Reshaping a helical minibinder against ribosomal protein eL30

The starting design is a 94-residue minibinder that lays its third and fourth helices against archaeal eL30, a protein of the large ribosomal subunit.

Target: MADIGKAIRMAVDTGKVEFGAKSALRLARSGEVRLIVVSKNCPKKFKQDIAYYSNLSKTIVYEFDGTSMELGSLCGKPFPVSALNIHDPGNSNVLELVK

Starting design: MSELIELLEEMRKALDESPKEFIKLVKKFIKVMKKYAKEDDDEELEMFAEFFENFYNKYKDSGKLSKKVKKDMKEVLKVAIKMFKEYLEDEEDQ

Predicted complex (target, then binder):
Amino acid sequence: MADIGKAIRMAVDTGKVEFGAKSALRLARSGEVRLIVVSKNCPKKFKQDIAYYSNLSKTIVYEFDGTSMELGSLCGKPFPVSALNIHDPGNSNVLELVK
Amino acid sequence: MSELIELLEEMRKALDESPKEFIKLVKKFIKVMKKYAKEDDDEELEMFAEFFENFYNKYKDSGKLSKKVKKDMKEVLKVAIKMFKEYLEDEEDQ
């Protein structure tokens, strides 16, 4: 797990991602996403719903051990990220690390 | 939510044309966004409101925005517009 943060950043840099807990909920319902990463302080309402629908759609959800500001910084973004939705990991092994 | 999306589009347009107008719109956007965040008890919206408030306080007395700041703000605005459109679509489904 020491490289999970590095793997997340690689997926953002080389893959295809969407930001936001609202998007995460939509994608959890549809299952049209490979991985949802949530920050530790992602609002409880969103976390519960994302977990519920992701379980039904067989979508993996990973809780990042940090705040939305820390996840944003990890992604190289100047804004808070409460949920990161990974469509394509690009050159990242993140999907192998979260199994 | 359409009000926030309209403000964000005005901000996107102003960003390249008038830093002064952009900053003025940011102040207005913060006020409206805090209203929605409080009414809906939405911590994600609150986090974004705080981001823009910090931006406003840092740049409110600046006559210029650097190329990097403009690039960063373009990405912020793109994400924000997409996020609020999802909120609007959710309202329409109800």
């Amino acid at each position: 797990m020491a490289d999970i943060g590095k793997a997340i950043r690689m997926a953002v840099d080389t893959g295809k991602v969407e930001f936001g807990a609202k998007s995460a909920l939509r994608l959890a319902r549809s299952g049209e996403v490979r991985l949802i990463v949530v920050s530790k302080n992602c609002p409880k309402k969103f976390k519960q719903d994302i977990a519920y629908y992701s379980n039904l759609s067989k979508t993996i959800v990973y809780e990042f051990d940090g705040t939305s500001m820390e996840l944003g910084s990890l992604c190289g973004k100047p804004f808070p990220v409460s949920a990161l939705n990974i469509h394509d990991p690009g050159n990242s092994n993140v999907l192998e690390l979260v199994k | 939510m359409s009000e926030l999306i309209e403000l964000l589009e005005e901000m996107r347009k102003a960003l390249d044309e008038s830093p002064k107008e952009f900053i003025k719109l940011v102040k207005k956007f913060i006020k409206v966004m805090k209203k929605y965040a409080k009414e809906d008890d939405d911590e994600e919206l609150e986090m974004f409101a705080e981001f823009f408030e910090n931006f406003y306080n840092k740049y409110k007395d600046s006559g210029k925005l650097s190329k990097k700041v403009k690039k960063d703000m373009k990405e912020v605005l793109k994400v924000a517009i997409k996020m609020f459109k999802e909120y609007l679509e959710d309202e329409e489904d109800q």

On binder helix 3, E44 hydrogen-bonds to the target's A21 backbone and to S82, while F48 and F51 rest on the target loop running from P78 to P80. Helix 4 covers the target's F19 and F79 and forms salt bridges with its E18, K22, R26 and K77.

All structures and outcomes here come from computation, with no affinity measured. Each candidate is compared with the working design, the best one so far, and every replacement is in the binder.

1. Problem: What do E44→W and D90→W do together? E44 hydrogen-bonds to the target's A21 and S82, and D90 forms a salt bridge with its K22. Solution: The candidate underperforms in silico and cannot be placed reliably on the target. Tryptophan can reproduce neither carboxylate's interactions, a plausible cause, though the two effects cannot be separated.

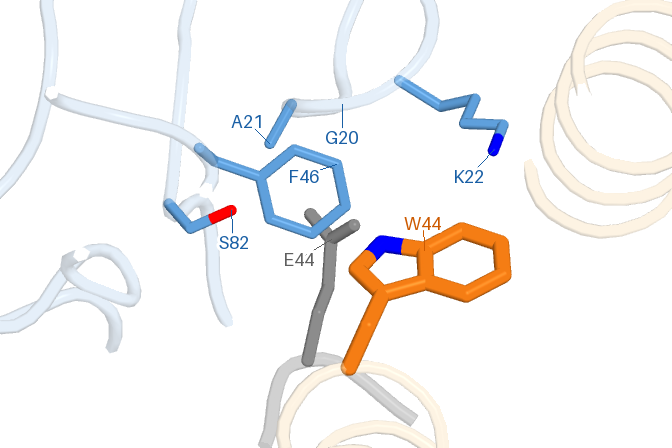
E44→W, laid onto the earlier pose near target A21, K22 and S82, with the old side chain gray, the new one orange and target residues blue. In every panel, a dashed line is a polar contact in that particular model; the text follows the consensus of the predictions, so the two can differ.

2. Problem: How does E44→F fare alone, putting a ring in place of the group that bonds to target A21 and S82? Solution: Computed binding goes down, and the pose is uncertain. This single replacement shows that position 44 matters, probably because phenylalanine cannot accept the hydrogen bonds that glutamate does.

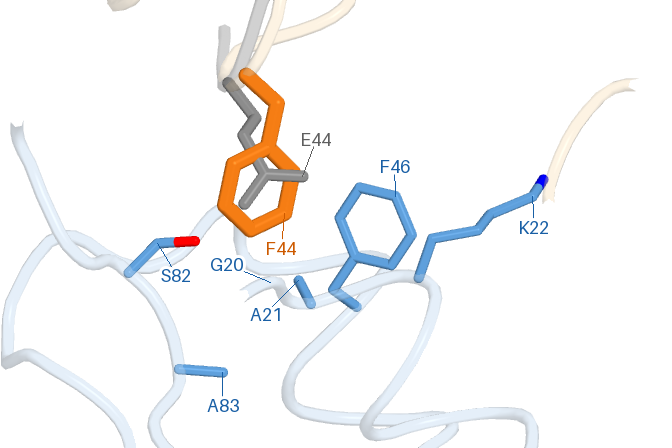
E44→F, laid onto the earlier pose beside target A21, F46 and S82.

3. Problem: What follows from F51→V with Y87→L? F51 lies across the target's P78, F79 and P80, and Y87 leans on its K22. Solution: This pair is inferior by the score, with no dependable binding arrangement. Aromatic rings pack well against prolines, and valine may be too short to cover that loop, although the leucine could share the blame.

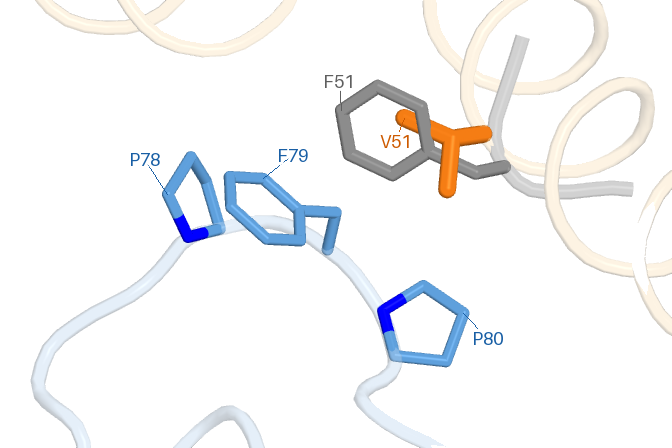
F51→V beside target P78, F79 and P80.

4. Problem: Does M47→L matter, given that the methionine touches the target's N41? Solution: Computed binding stays about level, and the starting design remains the working design. The pose is too uncertain to show what leucine touches, but similar size and hydrophobicity may explain the tolerance.

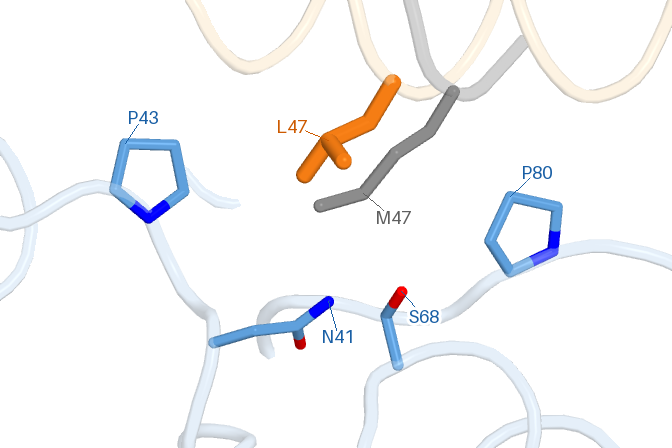
M47→L near target N41, P43, S68 and P80.

5. Problem: What happens with E43→M and E44→S? E43 sits against the target's P43, and E44 reaches its A21 and S82. Solution: By the model, this candidate is less likely to bind, and its placement is unresolved. Serine can form hydrogen bonds but may lack the reach needed here. The methionine's own effect is unknown.

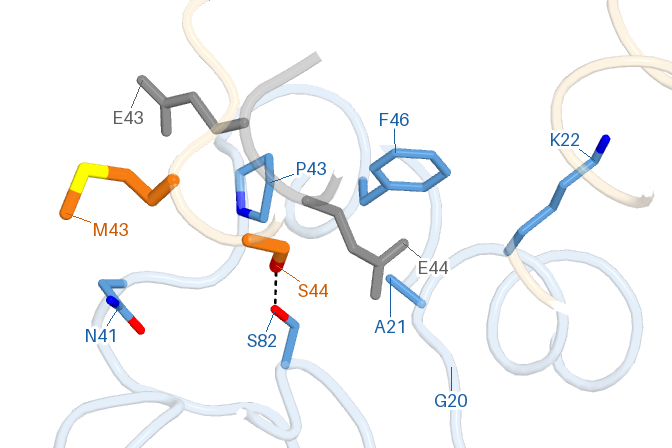
E44→S and E43→M near target A21, P43 and S82.

6. Problem: What is the effect of Y87→F, which removes only the hydroxyl from a ring resting on the target's K22? Solution: The replacement underperforms in silico and yields no trustworthy pose. A polar tip may be useful beside the lysine, but the starting contacts show no hydrogen bond from Y87 to support that idea.

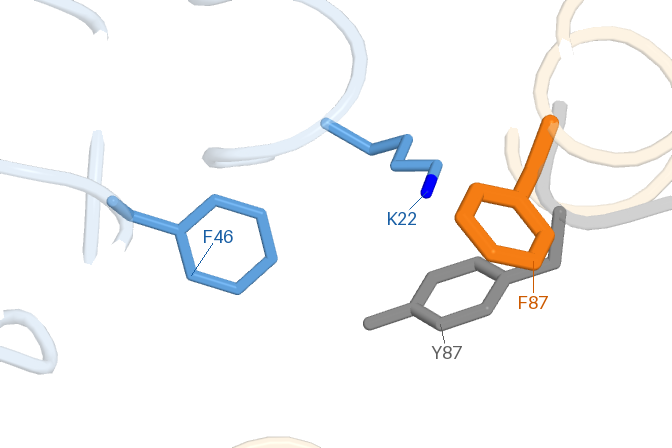
Y87→F, laid onto the earlier pose by target K22 and F46.

7. Problem: What does E43→G do by deleting the side chain that meets the target's P43? Solution: Computed binding goes up sharply, and this becomes the working design. Glycine only grazes P43. Binder E44 adds contact with target G20 while losing its bond to S82, and binder M83 meets target F19. Glycine usually destabilizes helices, but near the start of helix 3 it may relieve crowding or let the neighboring loop settle.

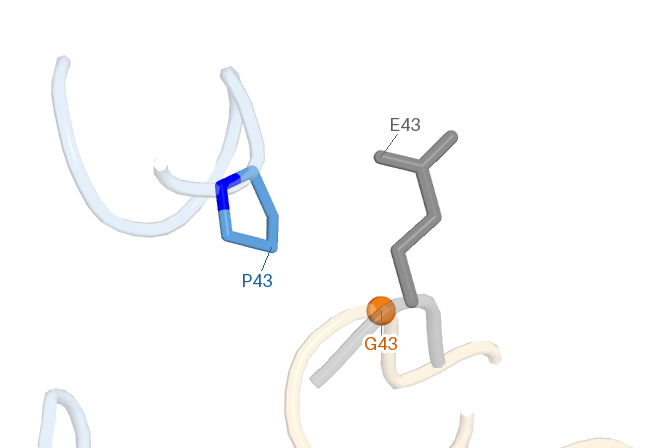
E43→G next to target P43.

8. Problem: How do D42→A, E44→M and D72→E fare together? On the target, D42 touches F46, E44 lies against G20 and bonds to A21, and D72 touches P78. Solution: The candidate is far inferior by the score, and no reliable complex emerges. Methionine has glutamate's reach without its carboxylate, which fits the earlier losses at position 44, but any of the three could contribute.

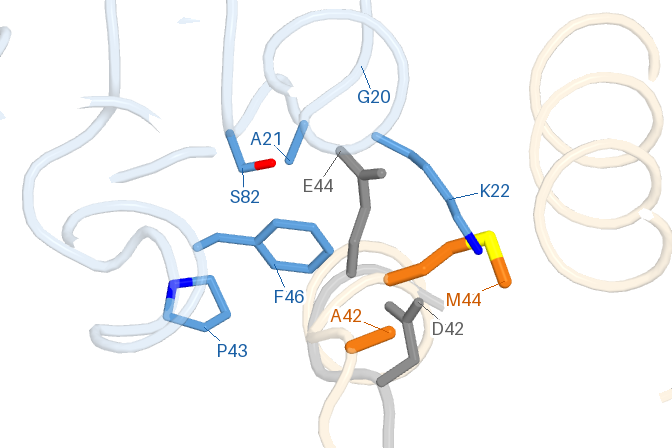
E44→M and D42→A near target G20, A21, F46 and S82.

9. Problem: What comes of D42→Y, E75→R and E86→K? D42 touches the target's F46. E75 pairs with its K77, and E86 pairs with R26 while lying close to the like-charged E18. Solution: Computed binding falls steeply, leaving the pose undetermined. Two salt bridges are exchanged for positive charges facing positive charges, which probably outweighs any relief near E18.

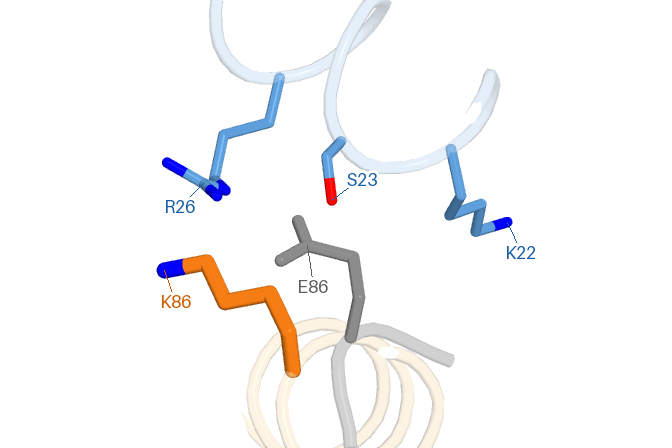
E86→K, laid onto the earlier pose facing target K22, S23 and R26.

10. Problem: What do V76→T and V79→H change? Both valines touch the target's F79, and V79 also meets its F19. Solution: The pair outperforms the working design in silico and takes its place. Both new residues keep those partners. Binder E44 regains its bond to target S82 and meets F46, and binder F51 reaches target M69, while a few other packing contacts lapse. Histidine's ring may suit the two phenylalanines, and threonine preserves valine's branched shape, but neither is tested alone.

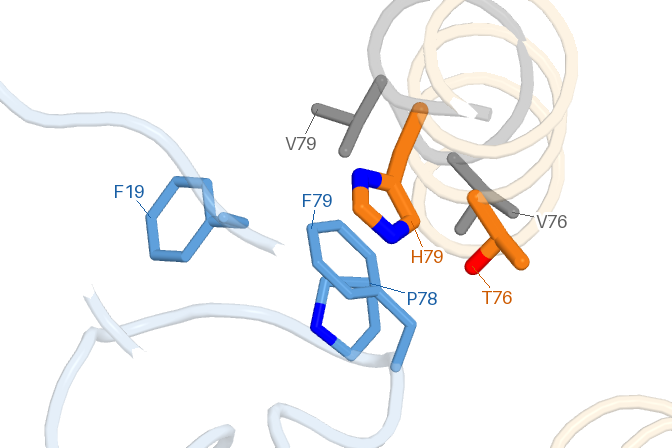
V79→H and V76→T by target F19, P78 and F79.

11. Problem: What results from E44→D, F48→Y and F51→Y? E44 bonds to the target's A21 and S82, F48 rests on P80, and F51 spans M69, P78, F79 and P80. Solution: The model rates this candidate much less likely to bind. D44 keeps both hydrogen bonds, but Y48 only brushes F79 and Y51 retains just M69 and P80. Binder E86 also loses target S23 and R26. The shorter acid or the added hydroxyls may shift the binder out of register.

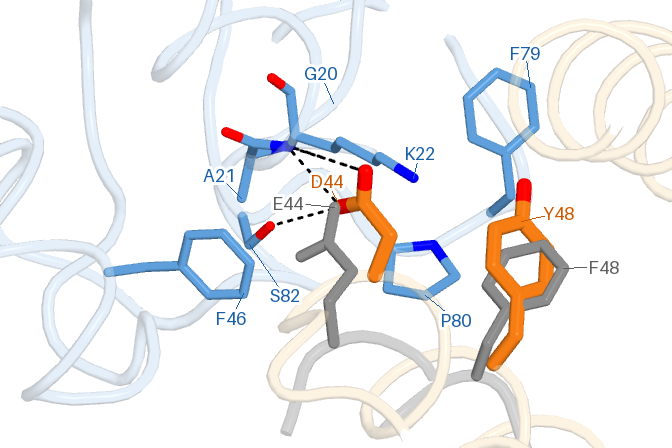
E44→D and F48→Y near target A21, F79, P80 and S82.

12. Problem: How does the interface respond to D42→A, E44→F and F51→W? D42 and E44 flank the target's F46, E44 bonds to A21 and S82, and F51 covers M69 and the proline-rich loop. Solution: The candidate underperforms badly in silico. A42 makes no lasting contact, and F44 merely skims target P43 and F46. W51 keeps M69 and P80 and bonds to the P78 backbone, which apparently cannot offset the polar contacts lost at position 44.

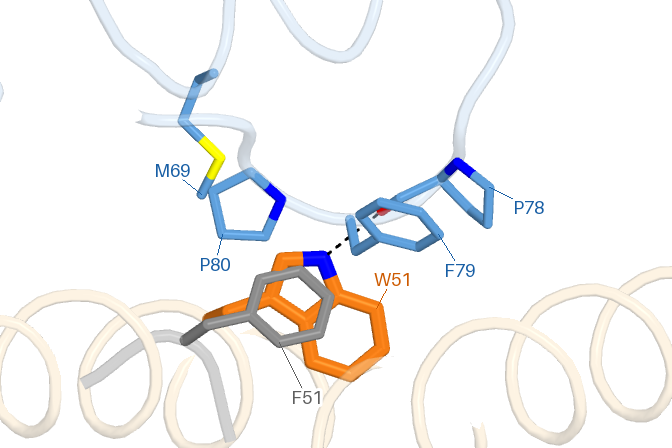
F51→W beside target M69, P78, F79 and P80.

13. Problem: Does D90→E make a difference, lengthening an acid that both lies against and pairs with the target's K22? Solution: Computed binding is essentially unchanged, so D90 stays. Glutamate keeps the salt bridge without the packing, suggesting that charge matters more than length here.

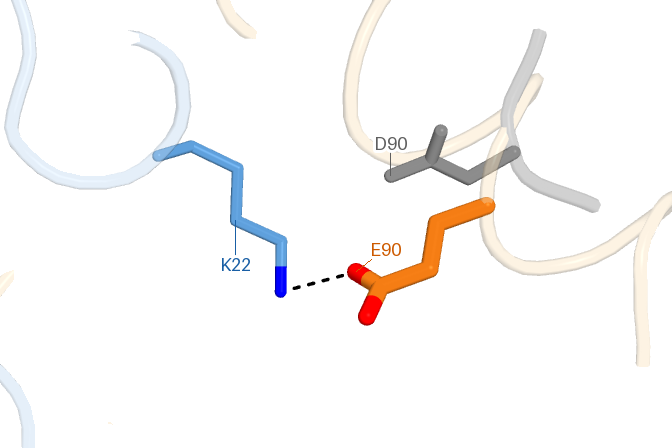
D90→E opposite target K22.

14. Problem: What about F48→Y with Y87→L, where the old rings rest on the target's P80 and K22, respectively? Solution: By the score, the result is inferior. Both new residues keep those partners, but their neighbors move. Binder D42 and E44 form salt bridges with target K22, while D42 leaves F46 and binder M47 trades target N41 and P43 for P80. Extra salt bridges evidently need not compensate for displaced packing.

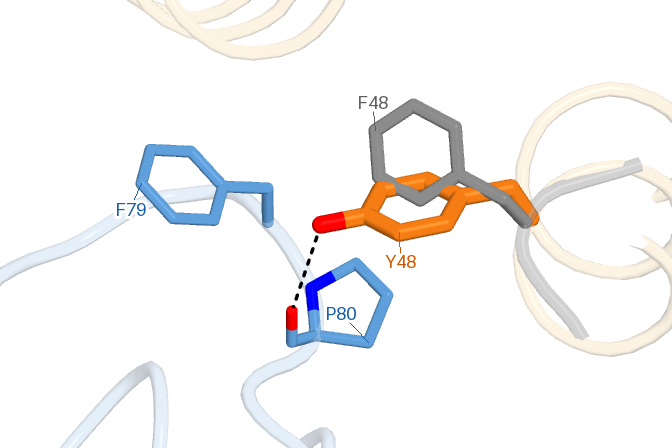
F48→Y by target F79 and P80.

15. Problem: What is the effect of M47→F with E86→D? M47 touches the target's N41 and P43, and E86 bonds to S23 and pairs with R26. Solution: Computed binding drops. F47 keeps both partners and D86 still bonds to S23, but the R26 salt bridge disappears, and binder E44 loses target F46 and S82. Aspartate may be too short to reach the arginine, and the bulkier F47 may disturb E44.

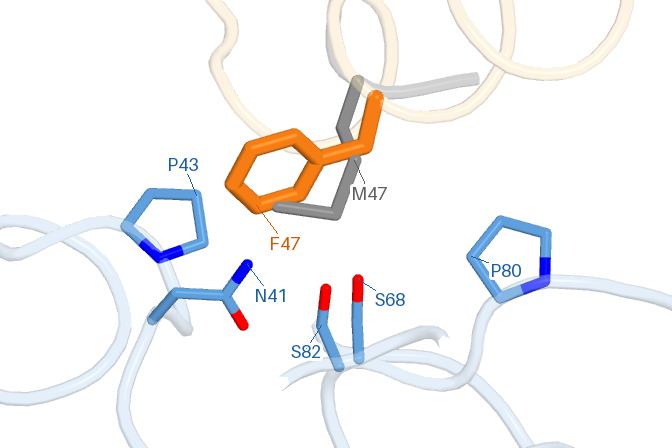
M47→F among target N41, P43, S68, P80 and S82.

16. Problem: How do Y87→R and E92→L fare? Y87 lies against the target's K22, while E92 has no regular contact with the target. Solution: This candidate is more likely to bind, by the model, and becomes the working design. R87 still packs against K22 despite their like charges, and L92 stays off the interface. Binder E44 gains target G20 and a bond to the K22 backbone, giving up S82. Arginine, like tyrosine, offers a long side chain with a polar tip, but the gain cannot be assigned to either replacement.

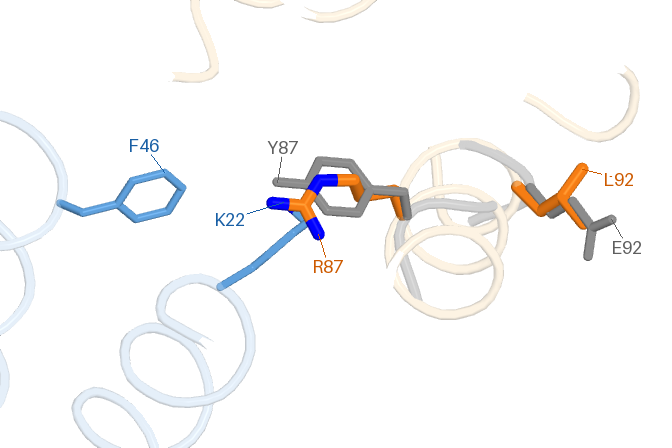
Y87→R and E92→L, shown with target K22 and F46.

17. Problem: What do V32→A, L45→V and M47→L accomplish together? V32 and L45 lie away from the target, while M47 touches its N41, P43 and S68. Solution: The candidate is superior by the score, and all three replacements carry forward. A32 and V45 remain out of contact, L47 keeps only P43, and binder E44 now packs against target S82. These contacts do little to explain the gain. Since M47→L alone was neutral in an earlier background, repacking within the binder may contribute.

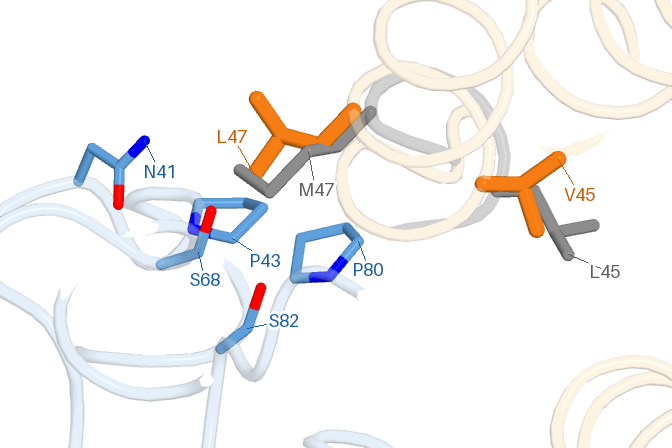
M47→L and L45→V, shown with target N41, P43, S68 and S82.

18. Problem: What follows from D41→Y and E44→S? D41 just brushes the target's K45, while E44 nestles among G20, A21, F46 and S82 and bonds to the A21 backbone. Solution: Computed binding plunges, and the complex cannot be modelled with confidence. Serine probably leaves that niche underfilled and uncharged, though the tyrosine may add to the loss.

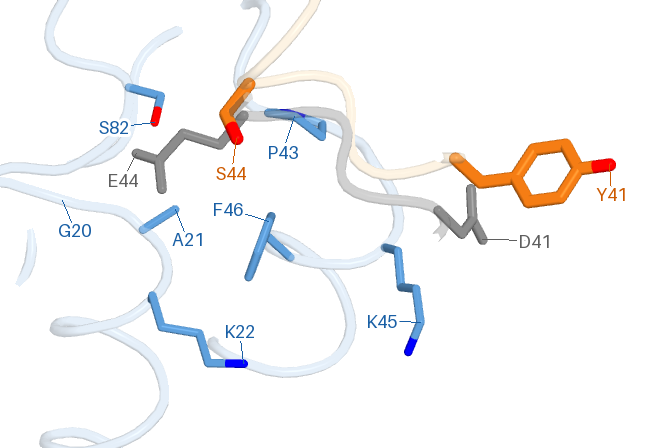
E44→S and D41→Y near target G20, A21, K45, F46 and S82.

The best design overall is candidate 17, which carries V32→A, E43→G, L45→V, M47→L, V76→T, V79→H, Y87→R and E92→L. It far outperforms the starting design in silico, and its interface is predicted with confidence.

Final design: MSELIELLEEMRKALDESPKEFIKLVKKFIKAMKKYAKEDDDGEVELFAEFFENFYNKYKDSGKLSKKVKKDMKETLKHAIKMFKERLEDELDQ

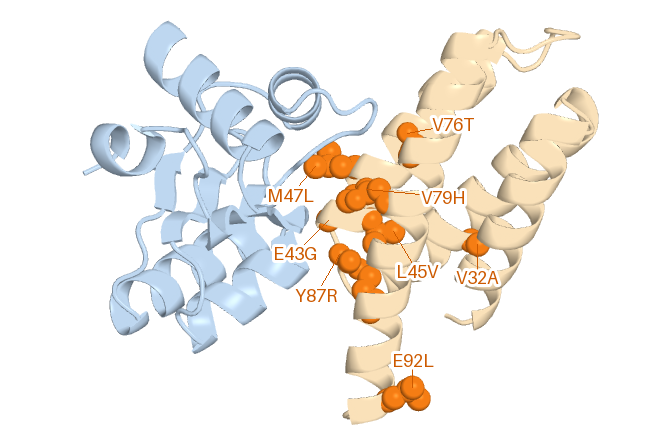
The whole final complex, with the target pale blue, the binder pale orange and side chains that differ from the start as orange spheres.

What does eL30 want from a binder? The predictions favor glutamate at binder position 44, bonded to the target's A21 backbone. Every candidate that replaces it does worse, although only phenylalanine is tested alone. Next door, they favor glycine at 43, the one large gain traceable to a single replacement.

Over the target's hydrophobic patch of F19, M69 and P78 to P80, the predictions favor binder phenylalanines at 48 and 51, with T76 and H79 alongside. Leucine at 47 suffices against target P43.

Around that patch, they favor binder acids facing the target's positive charges: E75 at K77, E86 at R26, and either aspartate or glutamate at 90 by K22. Position 87 appears to prefer a long side chain with a polar tip.

The changes to avoid, by these predictions, are removing the carboxylate at 44, reversing the charges at 75 and 86, shortening the acids at 44 or 86, and altering the two phenylalanines. Most of that evidence comes from combined replacements, so it is firmer for the pattern than for any one position.